# Fitting an antibody to a primase-associated domain

The target is a DNA primase/nucleoside triphosphatase C-terminal domain-containing protein, and the sequence used here may be just one domain of it. The binding site spans a helical surface and neighbouring strands joined by a loop, mixing hydrophobic side chains with lysines and arginines.

Target sequence: MVDEFIRNKIVKSPGAVLSQNEVYEKYKKFCCEQNEKAETKIWFGRKMNIFGFSSKQISKNERIYFDFLVAD

The binder is an antibody Fv, made of a heavy variable domain (VH) and a light one (VL).

Starting design: VH: QVQLKESGPGLVAPSQSLSITCTVSGFSLTEYLVSWIRQPPGKGLEWLGVIDYVGDTDYNSAFLSRLSISKDNSKSQVFLKMNSLQTDDTAIYYCVRLDDEFSGVWGAGTTVTVSS VL: DVLMTQTPLSLPVSLGDQASISCRSSQSLDLGSLSAFLEWYLQKPGQSPQLLIYKASNRASGVPDRFSGSGSGTDFTLKINRVEAEDLGLYYCFQGLHAPPTFGGGTKLEIK

In silico complex, binder last:
Amino acid sequence: MVDEFIRNKIVKSPGAVLSQNEVYEKYKKFCCEQNEKAETKIWFGRKMNIFGFSSKQISKNERIYFDFLVAD
Amino acid sequence: QVQLKESGPGLVAPSQSLSITCTVSGFSLTEYLVSWIRQPPGKGLEWLGVIDYVGDTDYNSAFLSRLSISKDNSKSQVFLKMNSLQTDDTAIYYCVRLDDEFSGVWGAGTTVTVSS
Amino acid sequence: DVLMTQTPLSLPVSLGDQASISCRSSQSLDLGSLSAFLEWYLQKPGQSPQLLIYKASNRASGVPDRFSGSGSGTDFTLKINRVEAEDLGLYYCFQGLHAPPTFGGGTKLEIK
Repeated sequence: MVDEFIRNKIVKSPGAVLSQNEVYEKYKKFCCEQNEKAETKIWFGRKMNIFGFSSKQISKNERIYFDFLVAD
Repeated sequence: QVQLKESGPGLVAPSQSLSITCTVSGFSLTEYLVSWIRQPPGKGLEWLGVIDYVGDTDYNSAFLSRLSISKDNSKSQVFLKMNSLQTDDTAIYYCVRLDDEFSGVWGAGTTVTVSS
Repeated sequence: DVLMTQTPLSLPVSLGDQASISCRSSQSLDLGSLSAFLEWYLQKPGQSPQLLIYKASNRASGVPDRFSGSGSGTDFTLKINRVEAEDLGLYYCFQGLHAPPTFGGGTKLEIK
């Protein structure tokens, strides 16, 4: 489902910033719409990284992604 | 150089708690995941759990009720706590850094013996 | 959970032989169009596991070129072209792509 989420929902947008939690919530919604079980946030994040979507920690509990938006 | 070093109690009595510290160097705990794996004597490898960049955890369901993983980014340390030890918890305990594409760097391990 | 089945469980060889170890996963270890996420480890007696192969076919740093990995999807093979004494020990395949991470049961490479 992560690869399908990327293909169907991720739009390249240089300079964009999104919180990891926000992206994960949208991924869960996508899985629900597909009647599929979502992976946990840890395993979602690992697969996002494998596909080349870098994140950076900006505070104790916050990470952000760069250079993309999530289509509604 | 990337290193992980486990430090544990060696010998623990049954029903007590295990605490192991994994001290890392050469990388930041905000950039890599760390997992715990153990190997009972003469047996295969068992994955215990993982802690991510922001401190979220996932555990093997067999250990879920008695296992806790935490970390201190400023000290470069990851902690394993396991309650209610029994003799079959005797094992070598490893911490392992997960790379982007593979599970790459292992500590040397620390032996924990659970015995009266 | 992803089951990892290794065969054989024991592989007796003579030094200089070619050895072949199979690993089969119950689910695909591909991720979209990306290569299989399968690792091979060697555990020598008294040592921690050491990484030999990652992403099915890439040798880890310092691993001799007599080790080669192949496969994709659910079927994977580790080959040792000319077995040396230092290659003896216990081989594990491992997947860390799907939660929970799982290991194969091991293959003992030993002198016959």

Numbering runs sequentially along each chain instead of following an antibody scheme. Binder residues carry VH or VL, and residues without a prefix belong to the target. Every structure here, like every gain, loss or tie in binding, is a computational estimate rather than a measurement.

At the start, VH W47, VH D58, VL A99 and VL P101 gather around the target's W43. The second VH loop, CDR-H2, meets I42, N61 and R63, while VL side chains cover K47, I50 and F51. Each candidate is built from the best design so far, called the reference, and compared with it.

## CDR-H2, from W43 to R63

VH D58E makes no real difference to predicted binding. The aspartate forms a hydrogen bond to W43. Glutamate, one carbon longer, bonds to T40 instead and rests against both T40 and W43. This looks like an even trade, and the starting design remains the reference.

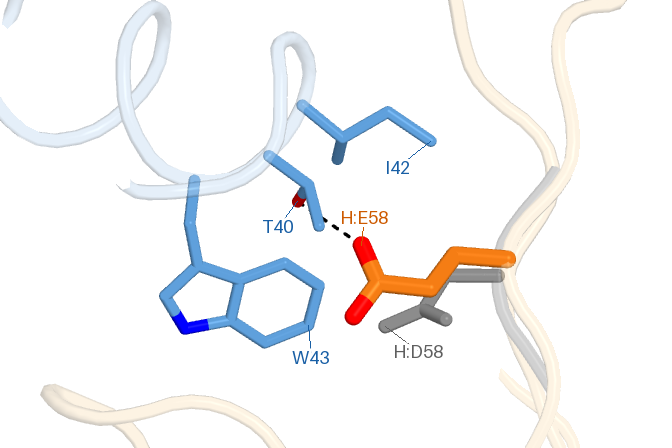
VH D58E beside T40, I42 and W43, with the old side chain in gray, the new one in orange and target residues in blue. In every panel, a dashed line is a polar contact in that particular model; some don't hold up in repeat predictions, and the text doesn't count them.

After VH V54I, the binder is expected to hold the target about as tightly as the reference does. Valine and isoleucine both lie against N61 and R63, so the extra carbon finds no new partner. The valine stays.

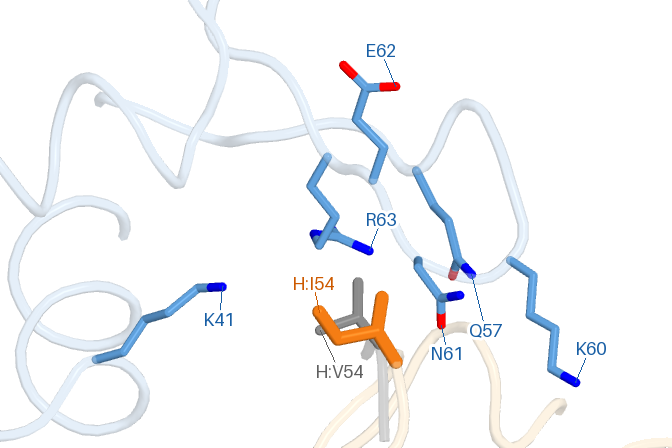
VH V54I with target residues including Q57, N61 and R63.

Scoring the combination of VH D52N, VH D58S and VH F102V places its predicted binding below the reference. VH N52 keeps the contact with I42, and VH V102, in CDR-H3, only grazes R46, as the phenylalanine does. The short VH S58 loses the hydrogen bond to W43, although the VL G96 backbone picks one up. That loss may contribute, but the three changes cannot be separated, and none is kept.

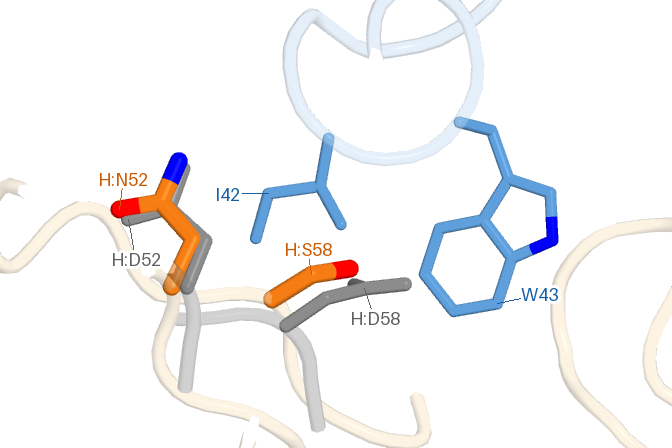
VH D58S and VH D52N near I42 and W43.

## CDR-H1 and the helix at I42 and R46

Introduce VH L33Y and you get an improvement in predicted binding. Leucine hardly reaches I42, whereas tyrosine lies against I42 and R46 and hydrogen-bonds to the backbone of both. Elsewhere, VH E31 gains a salt bridge to R63, VH V50 moves its contact from I42 to W43, and some VL contacts lapse. The likely benefit is a ring long enough to span the gap, tipped with a hydroxyl that can engage the main chain. This candidate becomes the reference.

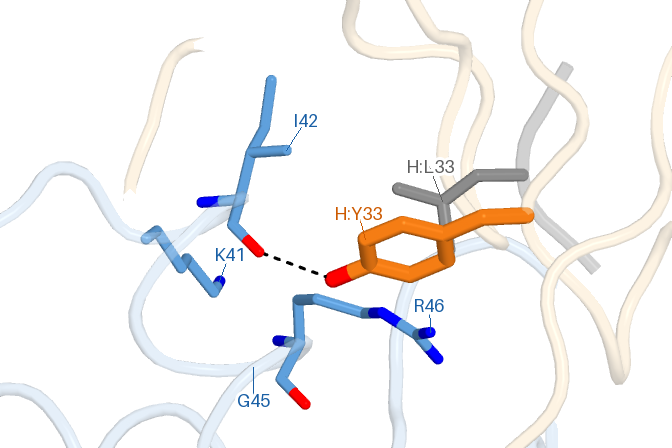
VH L33Y with K41, I42, G45 and R46.

With VH Y33Q on the binder, computed binding is down against the new reference. Glutamine can form hydrogen bonds too, but here it merely brushes I42. The backbone bonds and the R46 contact disappear, as does the VH E31 salt bridge. Since neither leucine nor glutamine matches tyrosine, the position seems to need reach and polarity together. Tyrosine stays.

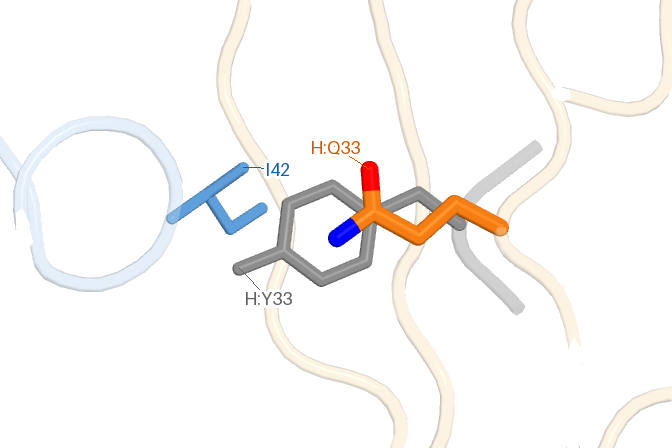
VH Y33Q near I42, with the old binder laid onto the new pose.

## The VL loops at K47 and I50

VL L97D makes predicted binding weaker. This CDR-L3 leucine sits against K47 and I50, while aspartate offers only a backbone hydrogen bond to K47. The pose shifts, and VH Y33 loses its bond to the I42 backbone. An acid beside a lysine sounds attractive, but much of a lysine is hydrocarbon, which leucine may suit better. The change is dropped.

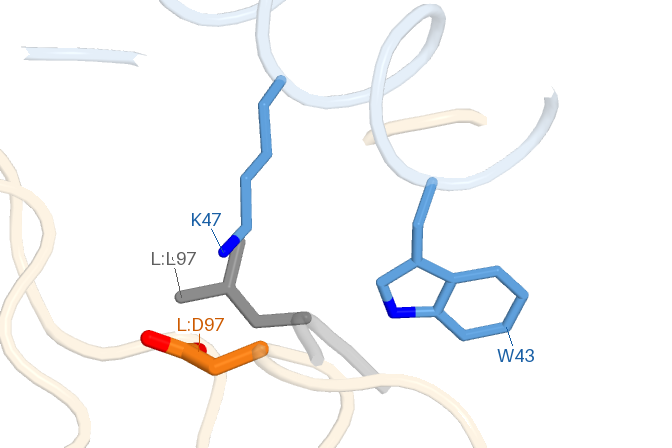
VL L97D near W43 and K47, with the old binder laid onto the new pose.

After VL F37E, the modelled binder holds the target far more loosely than the reference does. Both versions of this CDR-L1 residue touch I50, but glutamate puts a charge where an aromatic ring met a hydrophobic side chain. Stripping water from that charge is probably costly. New contacts from VL L34 to I50 and F51 do not rescue the candidate, which also loses some VH packing around W43. Phenylalanine stays.

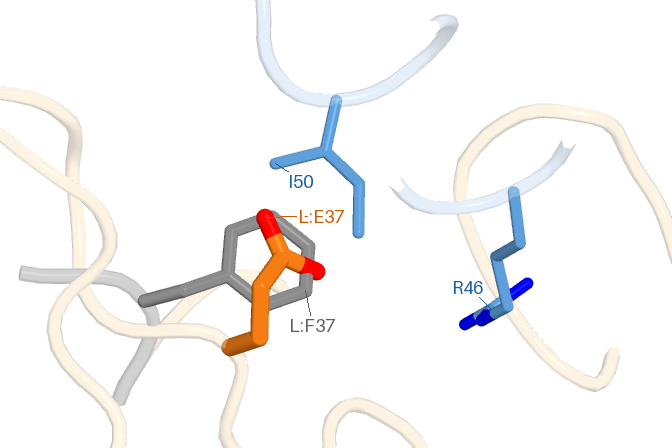
VL F37E beside R46 and I50.

## The VH loops at N49 and R63

Scoring VH D100A places its predicted binding above the reference. At this CDR-H3 position, both aspartate and alanine rest against N49, and the aspartate's original hydrogen bond is already absent in the reference. The contacts do not explain the gain, since elsewhere VH D58 loses packing with W43 and VL L97 with I50. One possibility is that alanine spares the interface a poorly satisfied charge. This candidate is the new reference.

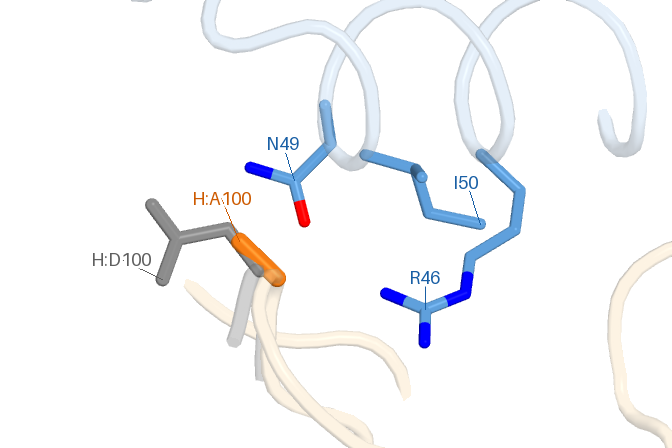
VH D100A with R46, N49 and I50.

Introduce VH Y53Q and you get no appreciable shift in predicted binding. Glutamine lies along R63 as tyrosine does, and other contacts appear, including a salt bridge from VH D56 to K41. An aromatic ring is apparently not essential here, but without a gain the reference keeps its tyrosine.

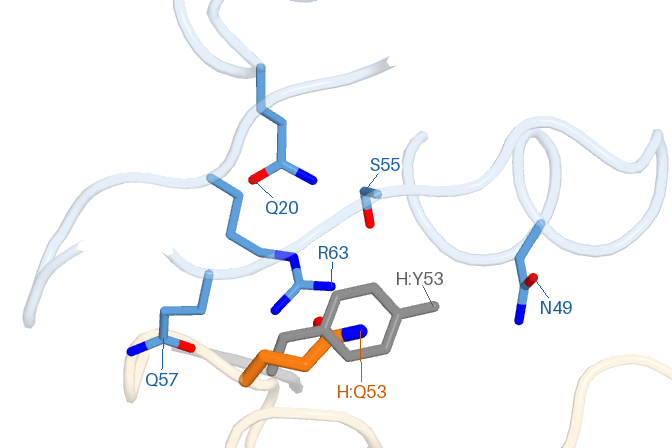
VH Y53Q among Q20, N49, S55, Q57 and R63.

## The VL loops around W43, K47 and I50

With VL A99P in CDR-L3, computed binding is flat against the reference. Proline takes over alanine's contact with W43, while VH V50 loses touch with that tryptophan. Either compact, nonpolar residue seems to serve, and alanine is retained.

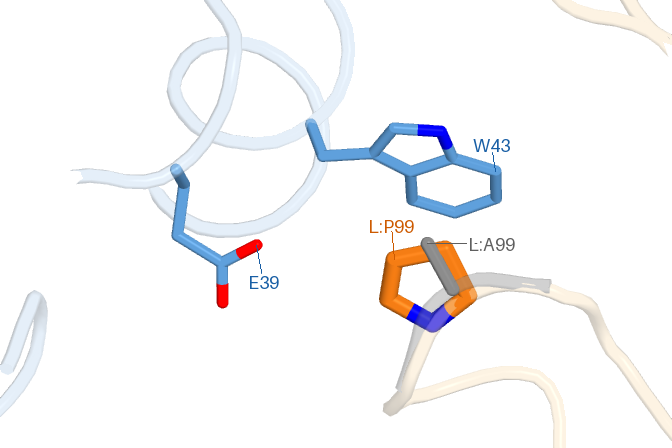
VL A99P near E39 and W43.

VL L97D, tried again now that the reference carries VH A100, makes predicted binding far weaker. This time the aspartate forms a salt bridge with K47 as well as the backbone hydrogen bond. But leucine's packing is gone, VH Y33 again loses its bond to I42, and VH T30 lets go of Q57 and R63. A new charge pair apparently cannot repay those losses, so leucine stays.

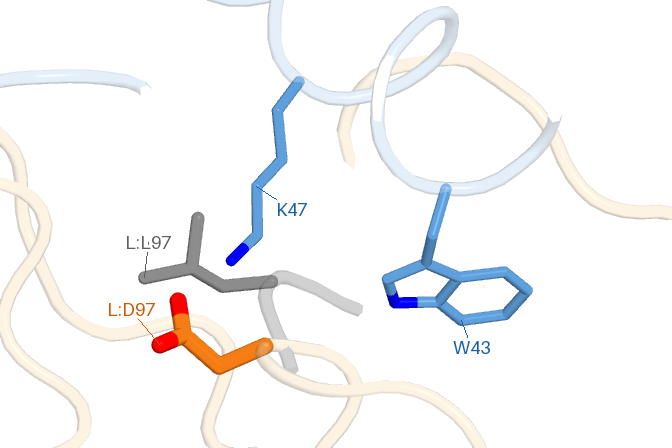
VL L97D beside W43 and K47.

After VL L34I, VL F37H and VL G96Y together, the binder is predicted to grip far more loosely than the reference. VL I34 reaches I50 and F51, where leucine has no lasting contact. VL H37 still meets I50, and VL Y96 presses on W43 and R46, where glycine only skims I50. The added contacts do not explain the drop. A more polar ring by I50 or crowding from the tyrosine could be responsible, but neither is tested alone. All three changes are discarded.

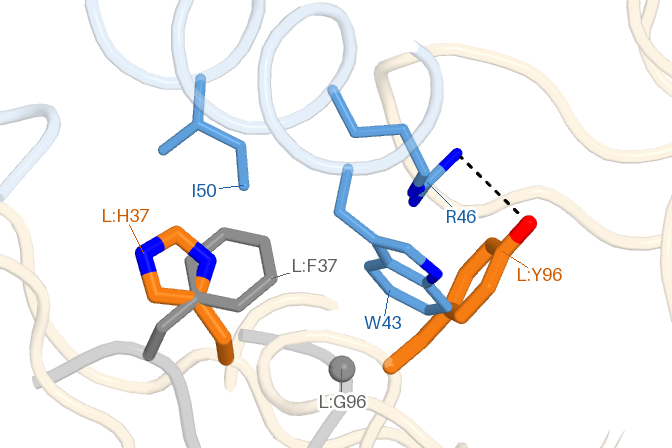
VL G96Y and VL F37H with W43, R46 and I50.

## The VH loops between helix and strands

Scoring VH A100N puts it level with the reference in predicted binding. Asparagine keeps the contact with N49, and VH E31 gains a hydrogen bond to the Q57 backbone. Asparagine is close to aspartate in size but neutral, so the tie suggests that alanine's earlier gain comes from removing charge more than from making room. Alanine remains.

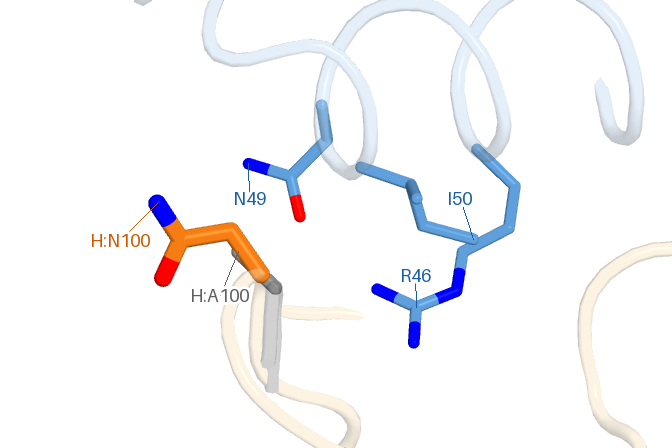
VH A100N with R46, N49 and I50.

Introduce VH Y53I and the result is a steep decline in predicted binding. Isoleucine still touches R63, and VL even gains backbone hydrogen bonds to R46 and K47, so the contacts offer no clear cause. Because glutamine is tolerated, losing the ring cannot be the whole story. Isoleucine's branch next to the backbone, or its lack of any polar group, may fit poorly. The reference is unchanged.

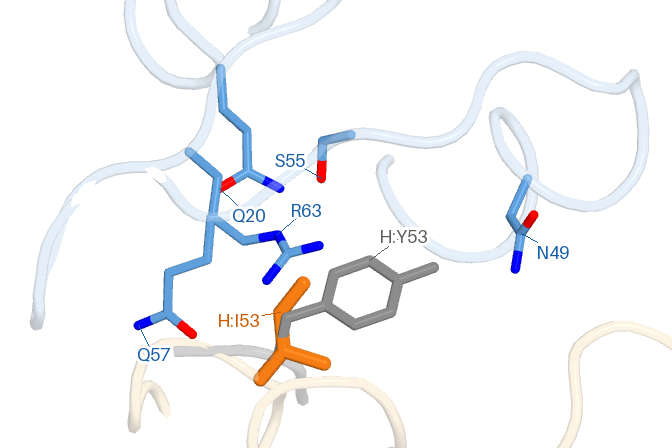
VH Y53I among Q20, N49, S55, Q57 and R63.

With VH Y53W, VH V54L and VH T57S on the binder, computed binding is up on the reference. Tryptophan keeps tyrosine's contact with R63 and extends to N49. Leucine settles against Q57 and N61, whereas the reference's valine only grazes Q57. Serine, like threonine, scarcely meets I42. Broader coverage by the two larger side chains is a plausible reason, though no single change can claim the credit. All three pass into the reference.

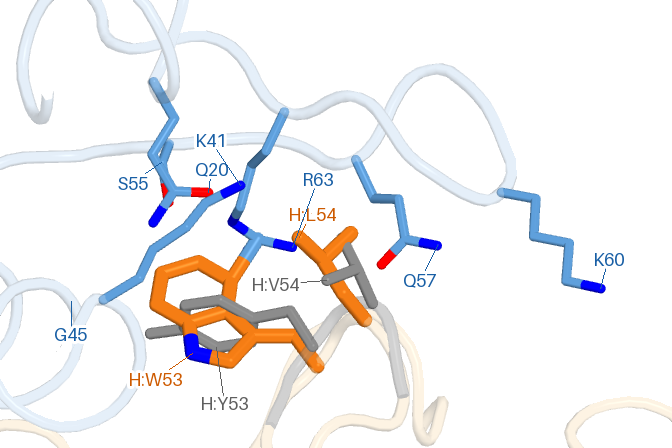
VH Y53W and VH V54L with target residues including S55, Q57, K60 and R63.

VH W53R makes modelled binding weaker. Arginine still lies against R63, but it gives up N49 and brings two positive charges close together. VH L98 also loses its contact with R46. Repulsion and lost packing probably outweigh the contacts gained by VH L54 and VH A100, and tryptophan is kept.

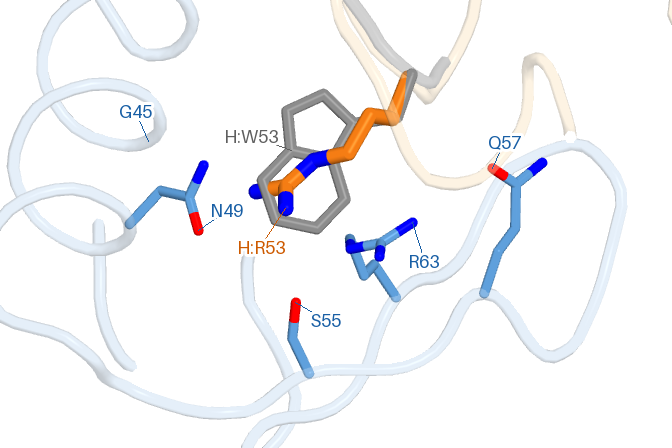
VH W53R among G45, N49, S55, Q57 and R63.

After VH D56G, the binder is expected to hold on about as tightly as the reference. Aspartate rests against I42, and glycine all but loses that contact, which suggests that this side chain contributes little overall. The change is not carried forward.

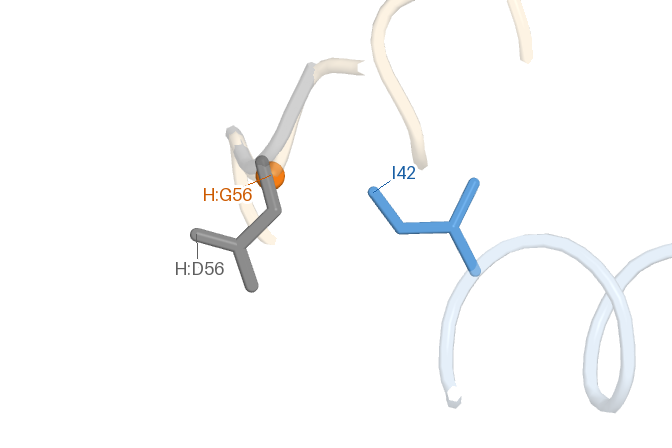
VH D56G beside I42.

## The whole interface

The best design overall carries VH L33Y, VH Y53W, VH V54L, VH T57S and VH D100A, with VL unchanged. Its predicted binding is far better than that of the starting design, and its interface is modelled with confidence.

Final design: VH: QVQLKESGPGLVAPSQSLSITCTVSGFSLTEYYVSWIRQPPGKGLEWLGVIDWLGDSDYNSAFLSRLSISKDNSKSQVFLKMNSLQTDDTAIYYCVRLDAEFSGVWGAGTTVTVSS VL: DVLMTQTPLSLPVSLGDQASISCRSSQSLDLGSLSAFLEWYLQKPGQSPQLLIYKASNRASGVPDRFSGSGSGTDFTLKINRVEAEDLGLYYCFQGLHAPPTFGGGTKLEIK

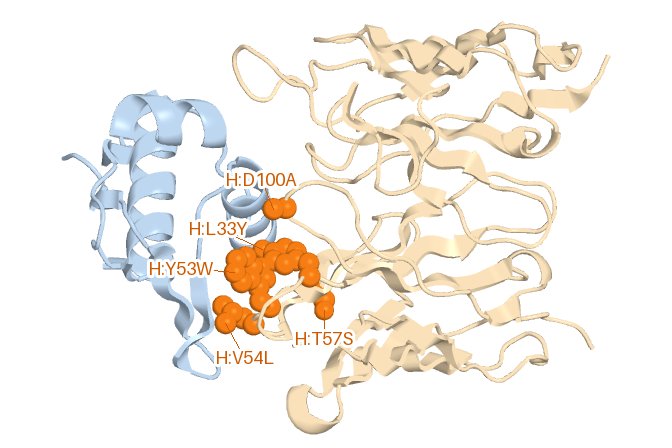
The final complex, with the target in pale blue, the binder in pale orange and side chains that differ from the start as orange spheres.

On the helical surface, the predictions favor tyrosine at VH 33, where it both covers I42 and R46 and bonds to their backbone. Beside N49, they favor a neutral residue at VH 100, either alanine or asparagine. W43 is held by the nonpolar VH W47, VH V50, VL A99 and VL P101, plus a hydrogen bond from VH D58. Hydrophobic VL F37 and VL L97 are the preferred partners for I50 and K47.

Toward the strands, the favored combination includes tryptophan at VH 53, spanning N49 and R63, and leucine at VH 54, against Q57 and N61. There is some freedom elsewhere: glycine at VH 56, glutamate at VH 58 and proline at VL 99 each leave predicted binding about the same.

The predictions argue against arginine or isoleucine at VH 53, and against acidic side chains at VL 37, VL 97 and VH 100. Although the site is rich in positive charge, what they favor at these positions is an uncharged side chain that fits the surface, even where an acid could form a salt bridge.